The target was a viral minor tail protein, or possibly one domain of it: MSVSINIGHTPNYATVYVGSLRLEFSYQTVIAFYGPDDSAVSVNAWGPTTGKHLNRVDGGDKANRVERDEFTRRLDAQLSKIGLS

The starting binder was a nanobody of 124 residues: QVQLVESGGGLVQAGDSLRVSCAGSGFTFSMASLGWFRQAPGKEREFVASIYNKRNINYADSVRGRFTISRDNAESMMYLQMNSLKPEDTAVYYCAAARWPPDDVENLSEYHYWGQGTQVTVSS

Co-folded model of the target and the binder:
């Protein structure tokens, strides 16, 4: 299973690839994931900087963002499929 | 299982318009980066257009201004409106999907799913 990290020009924002999963981090928190059979973007439960990171992910389409409890459950399911949770 | 199914291809005359469609299922359509590619006989498959969101739409130079890509996430549909068609637009048009935004939208290897293609033929 390969792991790679892509740190671009956006401060405190990182993209992490783990096997078939892509994760978007704002600071130390996953705010979006792209998995083989599920993907989601979190609602903003933080501040304006994470809001900008989220807008980078989905272009500001807040209607399709997922509440943190559901987001975390679905992320854990994808992590479990690749042996990480 | 993932499916991408193109439709709307056909035979038209130069100068005509045609709209091709792609229906997607089996993946999170709203978060996918979507693309149209085409392949003419004896040529390599080439990039036509891509769409991630309204701020990330790309076109090949040969179609810019004539073709318009769009998506309807509620219906899991992607469209390509092709105006002012030329004989050199003749090709099989393929729908493609990447589970996440590609670094290079023209790179075929960044797309995870492909449709079977729909033939577009433009006669002079």
């Amino acid at each position: 299973m390969s792991v790679s990290i892509n740190i671009g020009h956006t401060p405190n924002y990182a993209t992490v690839y783990v096997g078939s999963l892509r994760l978007e981090f704002s600071y130390q928190t996953v705010i979006a994931f792209y998995g083989p059979d599920d993907s989601a973007v979190s609602v903003n439960a933080w501040g304006p900087t994470t809001g900008k990171h989220l807008n980078r992910v989905d272009g500001g389409d807040k209607a399709n963002r997922v509440e943190r409890d559901e987001f975390t459950r679905r992320l854990d399911a994808q992590l479990s499929k690749i042996g990480l949770s | 299982q993932v499916q991408l199914v193109e439709s709307g291809g056909g035979l038209v005359q130069a100068g005509d318009s045609l709209r091709v469609s792609c229906a997607g299922s089996g993946f999170t359509f709203s978060m996918a980066s979507l693309g149209w590619f085409r392949q003419a006989p004896g040529k390599e498959r080439e990039f036509v257009a891509s769409i991630y969101n309204k701020r990330n739409i790309n076109y090949a130079d040969s179609v810019r201004g004539r073709f318009t890509i769009s998506r309807d996430n509620a219906e899991s549909m992607m469209y390509l409106q092709m105006n002012s068609l030329k004989p050199e637009d003749t090709a099989v048009y393929y729908c493609a999907a990447a589970r996440w935004p590609p670094d290079d939208v023209e790179n075929l290897s960044e797309y995870h799913y492909w449709g079977q293609g729909t033939q577009v033929t433009v006669s002079s």

Every structure here, and every gain, loss or tie in binding, was estimated by computation rather than measured. Residues are numbered sequentially along each chain, not by an antibody scheme.

The nanobody sat with all three CDR loops against the target. In CDR1, T28 hydrogen-bonded to the backbone of target S39, and M31 lay against target Y34, S39, A40 and V41. In CDR2, Y52 hydrogen-bonded to target Y34 and the V57 backbone. From CDR3, R99 reached the target's S20 backbone and P36, W100 covered its Y17, S20, R22 and Y34, and the P101 backbone hydrogen-bonded to its R22. This was the working design until a mutant outperformed it.

The first mutant, N53E with D103E, was predicted to diminish binding sharply. Binder N53 in CDR2 had only grazed target D58 and G59, and D103 in CDR3 had no stable contact. The mutant could not be placed reliably, though a glutamate near D58 might suffer charge repulsion.

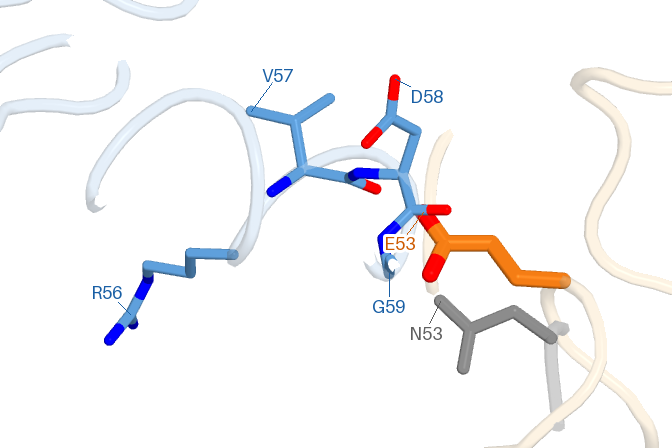
N53E overlaid on the earlier pose near target R56 to G59, with the old side chain gray, the new one orange and target residues blue. Here and below, any dashes link polar atoms that lie close in one sampled model; the text goes by what most predictions agree on, which may be fewer bonds.

With W100D and D103T, computed binding fell steeply and no dependable pose emerged. Aspartate could hardly replace the broad ring that W100 had spread over the target's strands, although the effect of D103T could not be separated out.

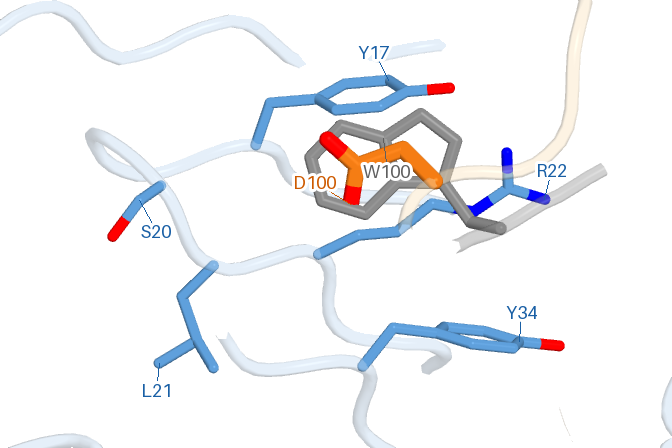
W100D overlaid on the earlier pose beside target Y17, S20, R22 and Y34.

Pairing N53K with R99Y sent computed binding down. Binder R99 had hydrogen-bonded to the target's S20 backbone and leaned on P36, but the mutant's position was too uncertain to show what either new residue did.

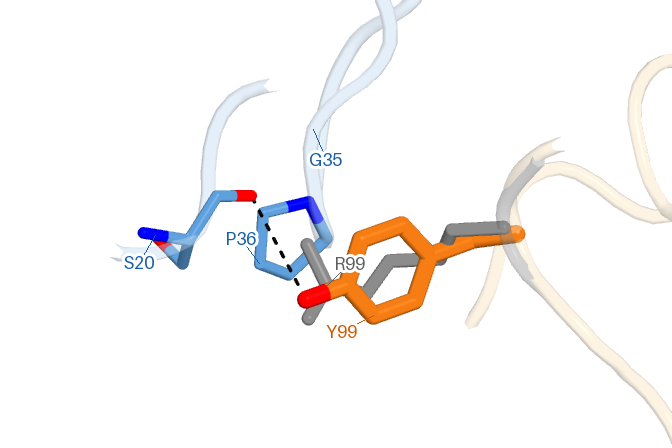
R99Y near target S20, G35 and P36.

T28S and Y52L left predicted binding about level, and were not kept. Both binder positions lost their hydrogen bonds, while N53 settled against target D58 and G59, and R55 against G59. These new CDR2 contacts may have offset the losses.

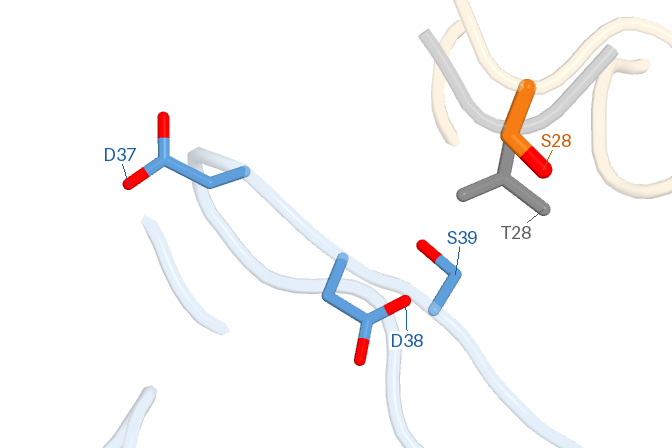
T28S near target D37, D38 and S39.

Y52F with Y113G was predicted to diminish binding greatly, leaving no trustworthy pose. Phenylalanine lacked the hydroxyl of Y52, but leucine had just been tolerated there. Suspicion therefore fell on removing the CDR3 ring at 113, even though it had only brushed target P36.

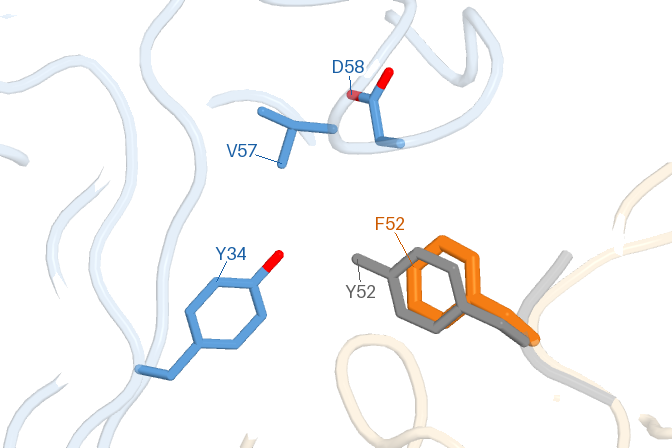
Y52F overlaid on the earlier pose beside target Y34, V57 and D58.

Computed binding also dropped far with M31F and Y113P, and the placement was unresolved. A rigid phenylalanine may not have fitted where flexible M31 had nestled against target Y34 and S39 to V41, or proline may have distorted CDR3.

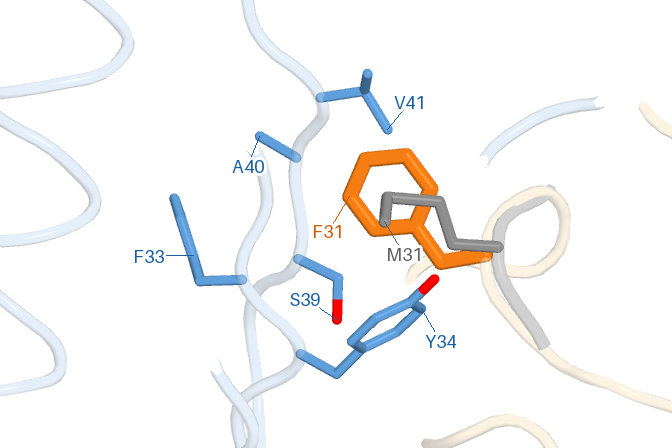
M31F overlaid on the earlier pose beside target Y34, S39, A40 and V41.

S30F and N53R were predicted to boost binding, and this mutant became the working design. Binder S30 had made no lasting contact, whereas F30 rested on target N64. R53 lay along target D58 and formed a salt bridge with D61, suggesting that a long, positive side chain suited this acidic patch. Either mutation could have driven the gain, which came despite Y52 losing its bond to the V57 backbone.

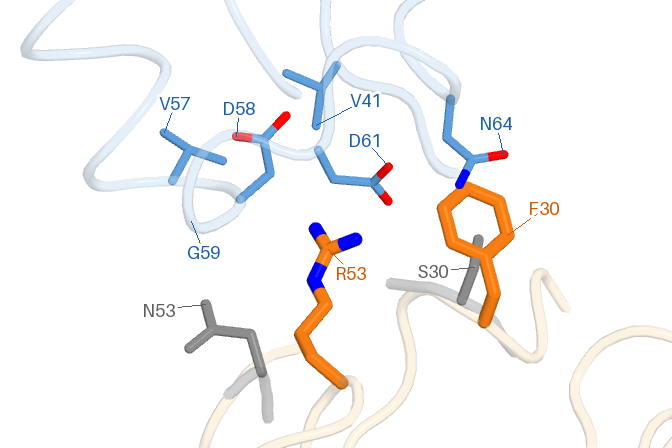
N53R and S30F with target D58, D61, N64 and their neighbors.

On this new background, T28S with Y52K lowered computed binding. Binder S28 kept threonine's contacts with target S39, and K52 gave up only a faint touch on Y34 and V57. The contacts offered little explanation for the decline.

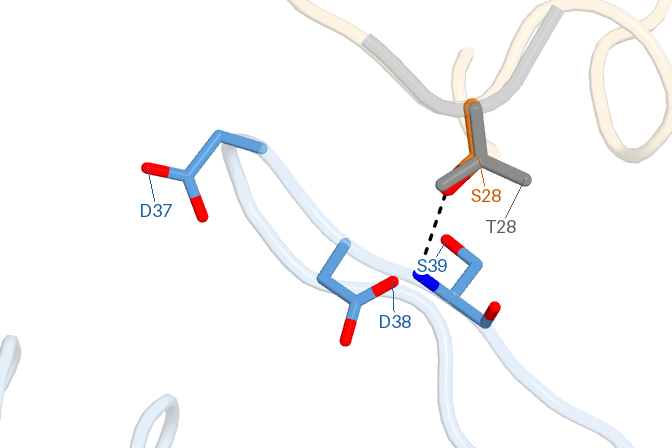
T28S beside target D37, D38 and S39.

R99Y with L108P sent computed binding far up, and both joined the working design. Here R99 had only leaned on target P36, while Y99 hydrogen-bonded to the S20 backbone and lay against S20, Y34, G35 and P36. A flat ring with a polar tip plausibly suited this surface, though the same mutation had fared poorly alongside N53K. Position 108 in CDR3 had no stable contact before or after, but proline may have helped by stiffening the loop.

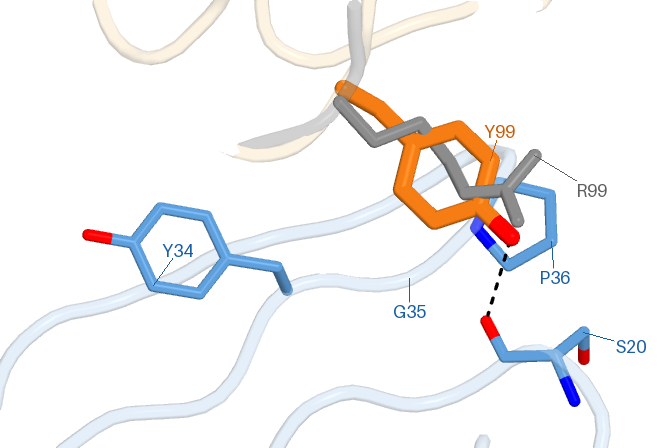
R99Y among target S20, Y34, G35 and P36.

F30E and Y52N brought a large predicted loss, with no reliable pose. They replaced the binder ring on target N64 and the tyrosine that hydrogen-bonded to target Y34 in the working design. E30 may also have put unwelcome negative charge near the acidic patch.

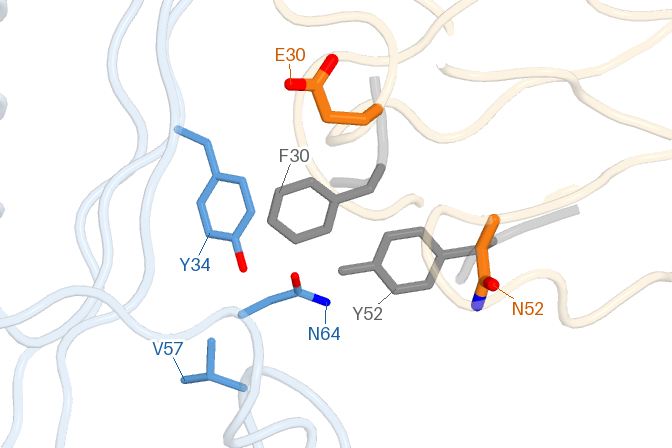
Y52N and F30E with target Y34, V57 and N64.

For M31S with Y99H, computed binding plunged and the binder's position became uncertain. Both mutations shrank side chains that met target Y34. Serine probably could not fill methionine's space, and histidine lacked tyrosine's reach toward the S20 backbone.

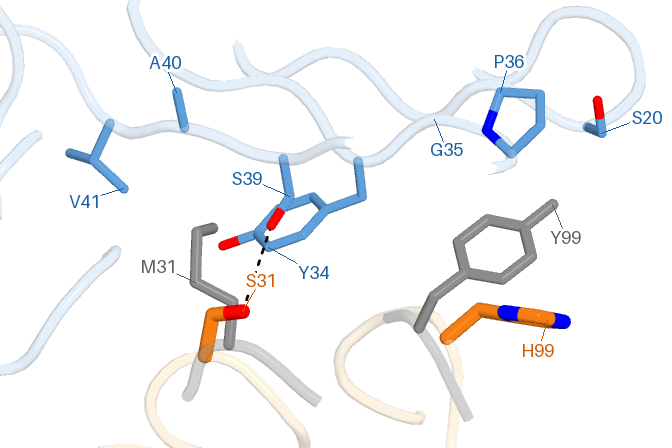
Y99H and M31S with target S20, Y34 to P36 and S39 to V41.

G26A with Y99I was predicted to diminish binding heavily. Position 26 in CDR1 went from skimming target P36 and D37 to no stable contact, and I99 lost the bond to S20 and only grazed the surface around Y34. Binder Y52 regained its bond to target V57, but T28 no longer pressed against S39, and Y113 lost a hydrogen bond it had been making to the P36 backbone. A branched aliphatic side chain seemed a poor substitute for the ring.

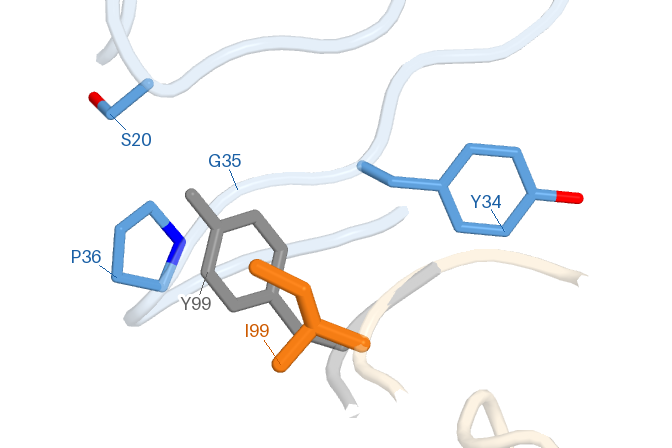
Y99I near target S20, Y34, G35 and P36.

F30S and P101E drove computed binding steeply down, without a credible pose. The reversion removed the ring on target N64. Binder P101 had rested on target Y34, and its rigidity may have held its backbone in place for the bond to R22.

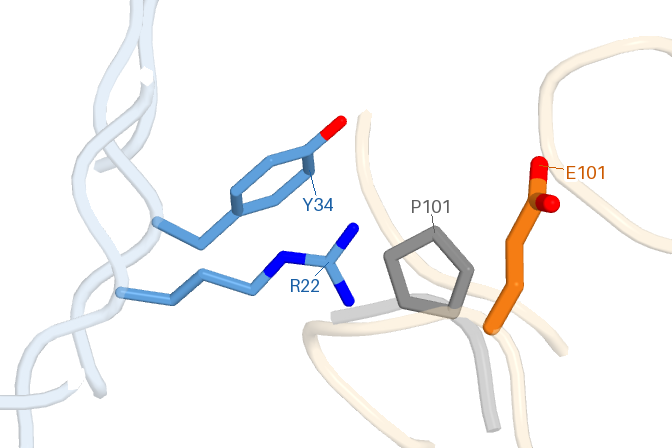
P101E overlaid on the earlier pose beside target R22 and Y34.

Y52K with R55L was predicted to boost binding, and both were carried forward. Neither new CDR2 residue touched the target steadily, so the bond from Y52 to target Y34 was gone, as was the light touch of R55 on G59. However, binder K54 now hydrogen-bonded to the target's R56 backbone and lay against D58, and W100 gained contact with S20. Since Y52K had also appeared in a losing mutant, the benefit may have come from this pairing letting CDR2 resettle.

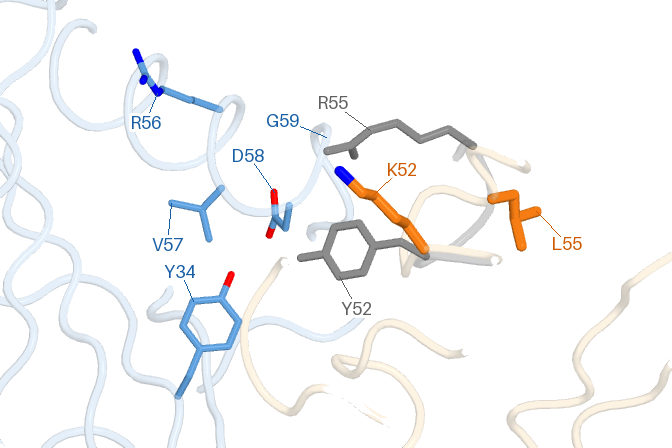
Y52K and R55L near target Y34 and R56 to G59.

With F27M and Y113L, computed binding went far down and no clear pose was found. F27 in CDR1 had only skirted target P36 and D37, but may have supported its own loop. Y113 had lain against P36 and hydrogen-bonded to its backbone, a bond that a leucine side chain could not make.

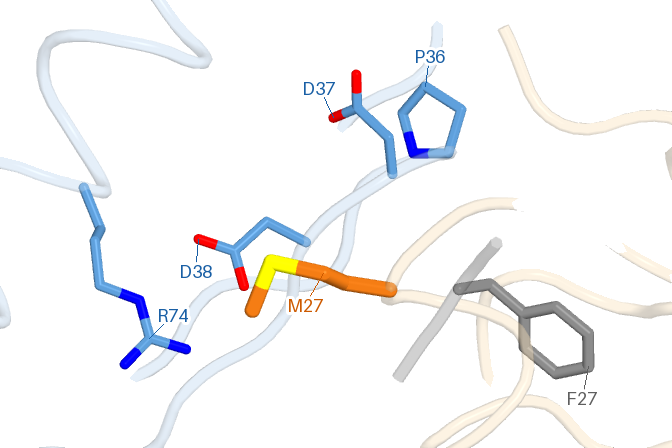
F27M near target P36, D37, D38 and R74.

R53Y with W100Y was predicted to diminish binding severely. Binder Y53 touched target V57 and D58 and hydrogen-bonded to the V57 backbone, but the salt bridge to D61 vanished, along with the hold of K54 on R56 and D58. Y100 kept target Y17, R22 and Y34 but no longer reached S20 or L21. Both the lost charge and the smaller ring may have mattered.

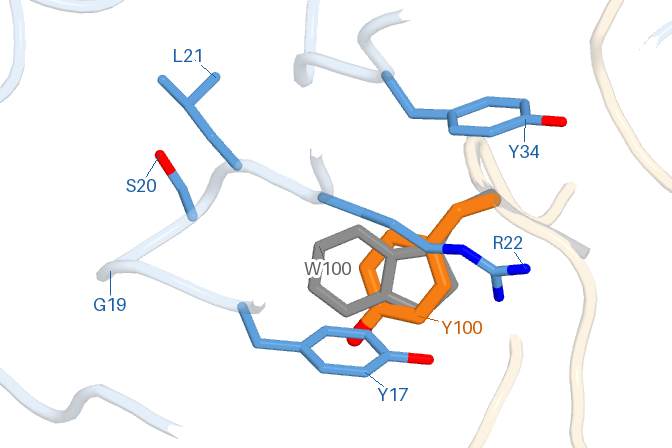
W100Y against target Y17, S20, L21, R22 and Y34.

W100L and Y113F reduced computed binding. Binder L100 retained only target R22 from tryptophan's wide footprint, and F113 stayed on P36 but, lacking a hydroxyl, lost the hydrogen bond. Nearby, Y99 no longer pressed on target S20, and P101 lost its bond to R22, suggesting that CDR3 had loosened as a whole.

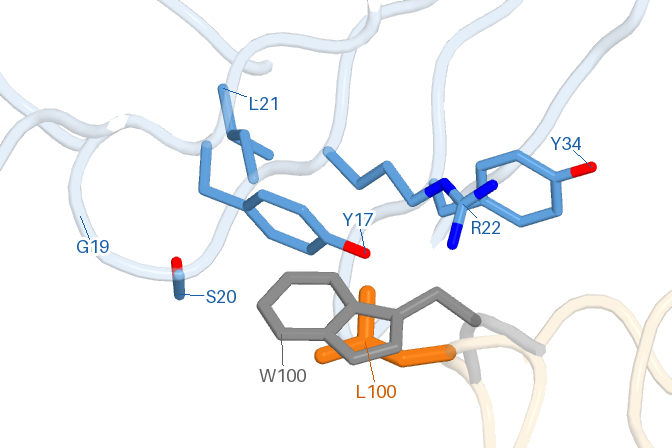
W100L against target Y17, S20, L21, R22 and Y34.

The best design overall carried S30F, Y52K, N53R, R55L, R99Y and L108P. It had a confidently modelled interface and was predicted to bind far better than the start.

Its sequence was: QVQLVESGGGLVQAGDSLRVSCAGSGFTFFMASLGWFRQAPGKEREFVASIKRKLNINYADSVRGRFTISRDNAESMMYLQMNSLKPEDTAVYYCAAAYWPPDDVENPSEYHYWGQGTQVTVSS

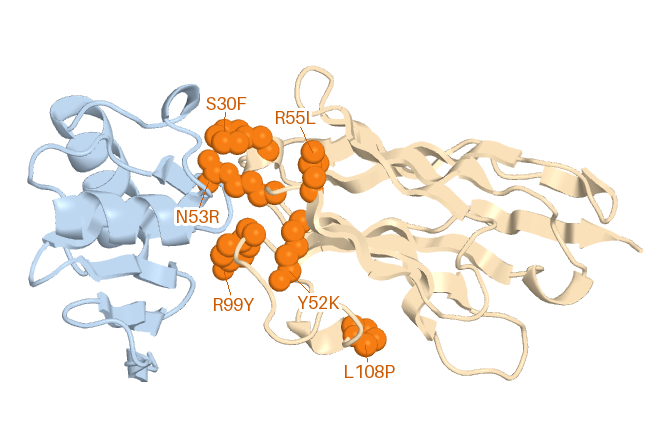
The final complex, with the target pale blue, the binder pale orange and side chains that differ from the start as orange spheres.

The predictions favored a binder that covered the target's surface around Y34 and the S20 and P36 loops with large rings. That meant tryptophan at 100 for breadth, and tyrosines at 99 and 113 to combine close contact with hydrogen bonds to the target backbone. P101 met target R22 and Y34 alongside them. In CDR1, the favored set was T28 bonding to target D38 and S39, a ring at 30 on N64, and flexible M31 against Y34 and S39 to V41. In CDR2, long, positive side chains at 53 and 54 suited the patch around target D58 and D61, while position 52 did not need its tyrosine.

The predictions disfavored mutants that shrank the CDR3 rings, replaced M31 or P101, or put acidic residues at 30 or 53. Because mutations always came in pairs, these preferences remained inferences about each position.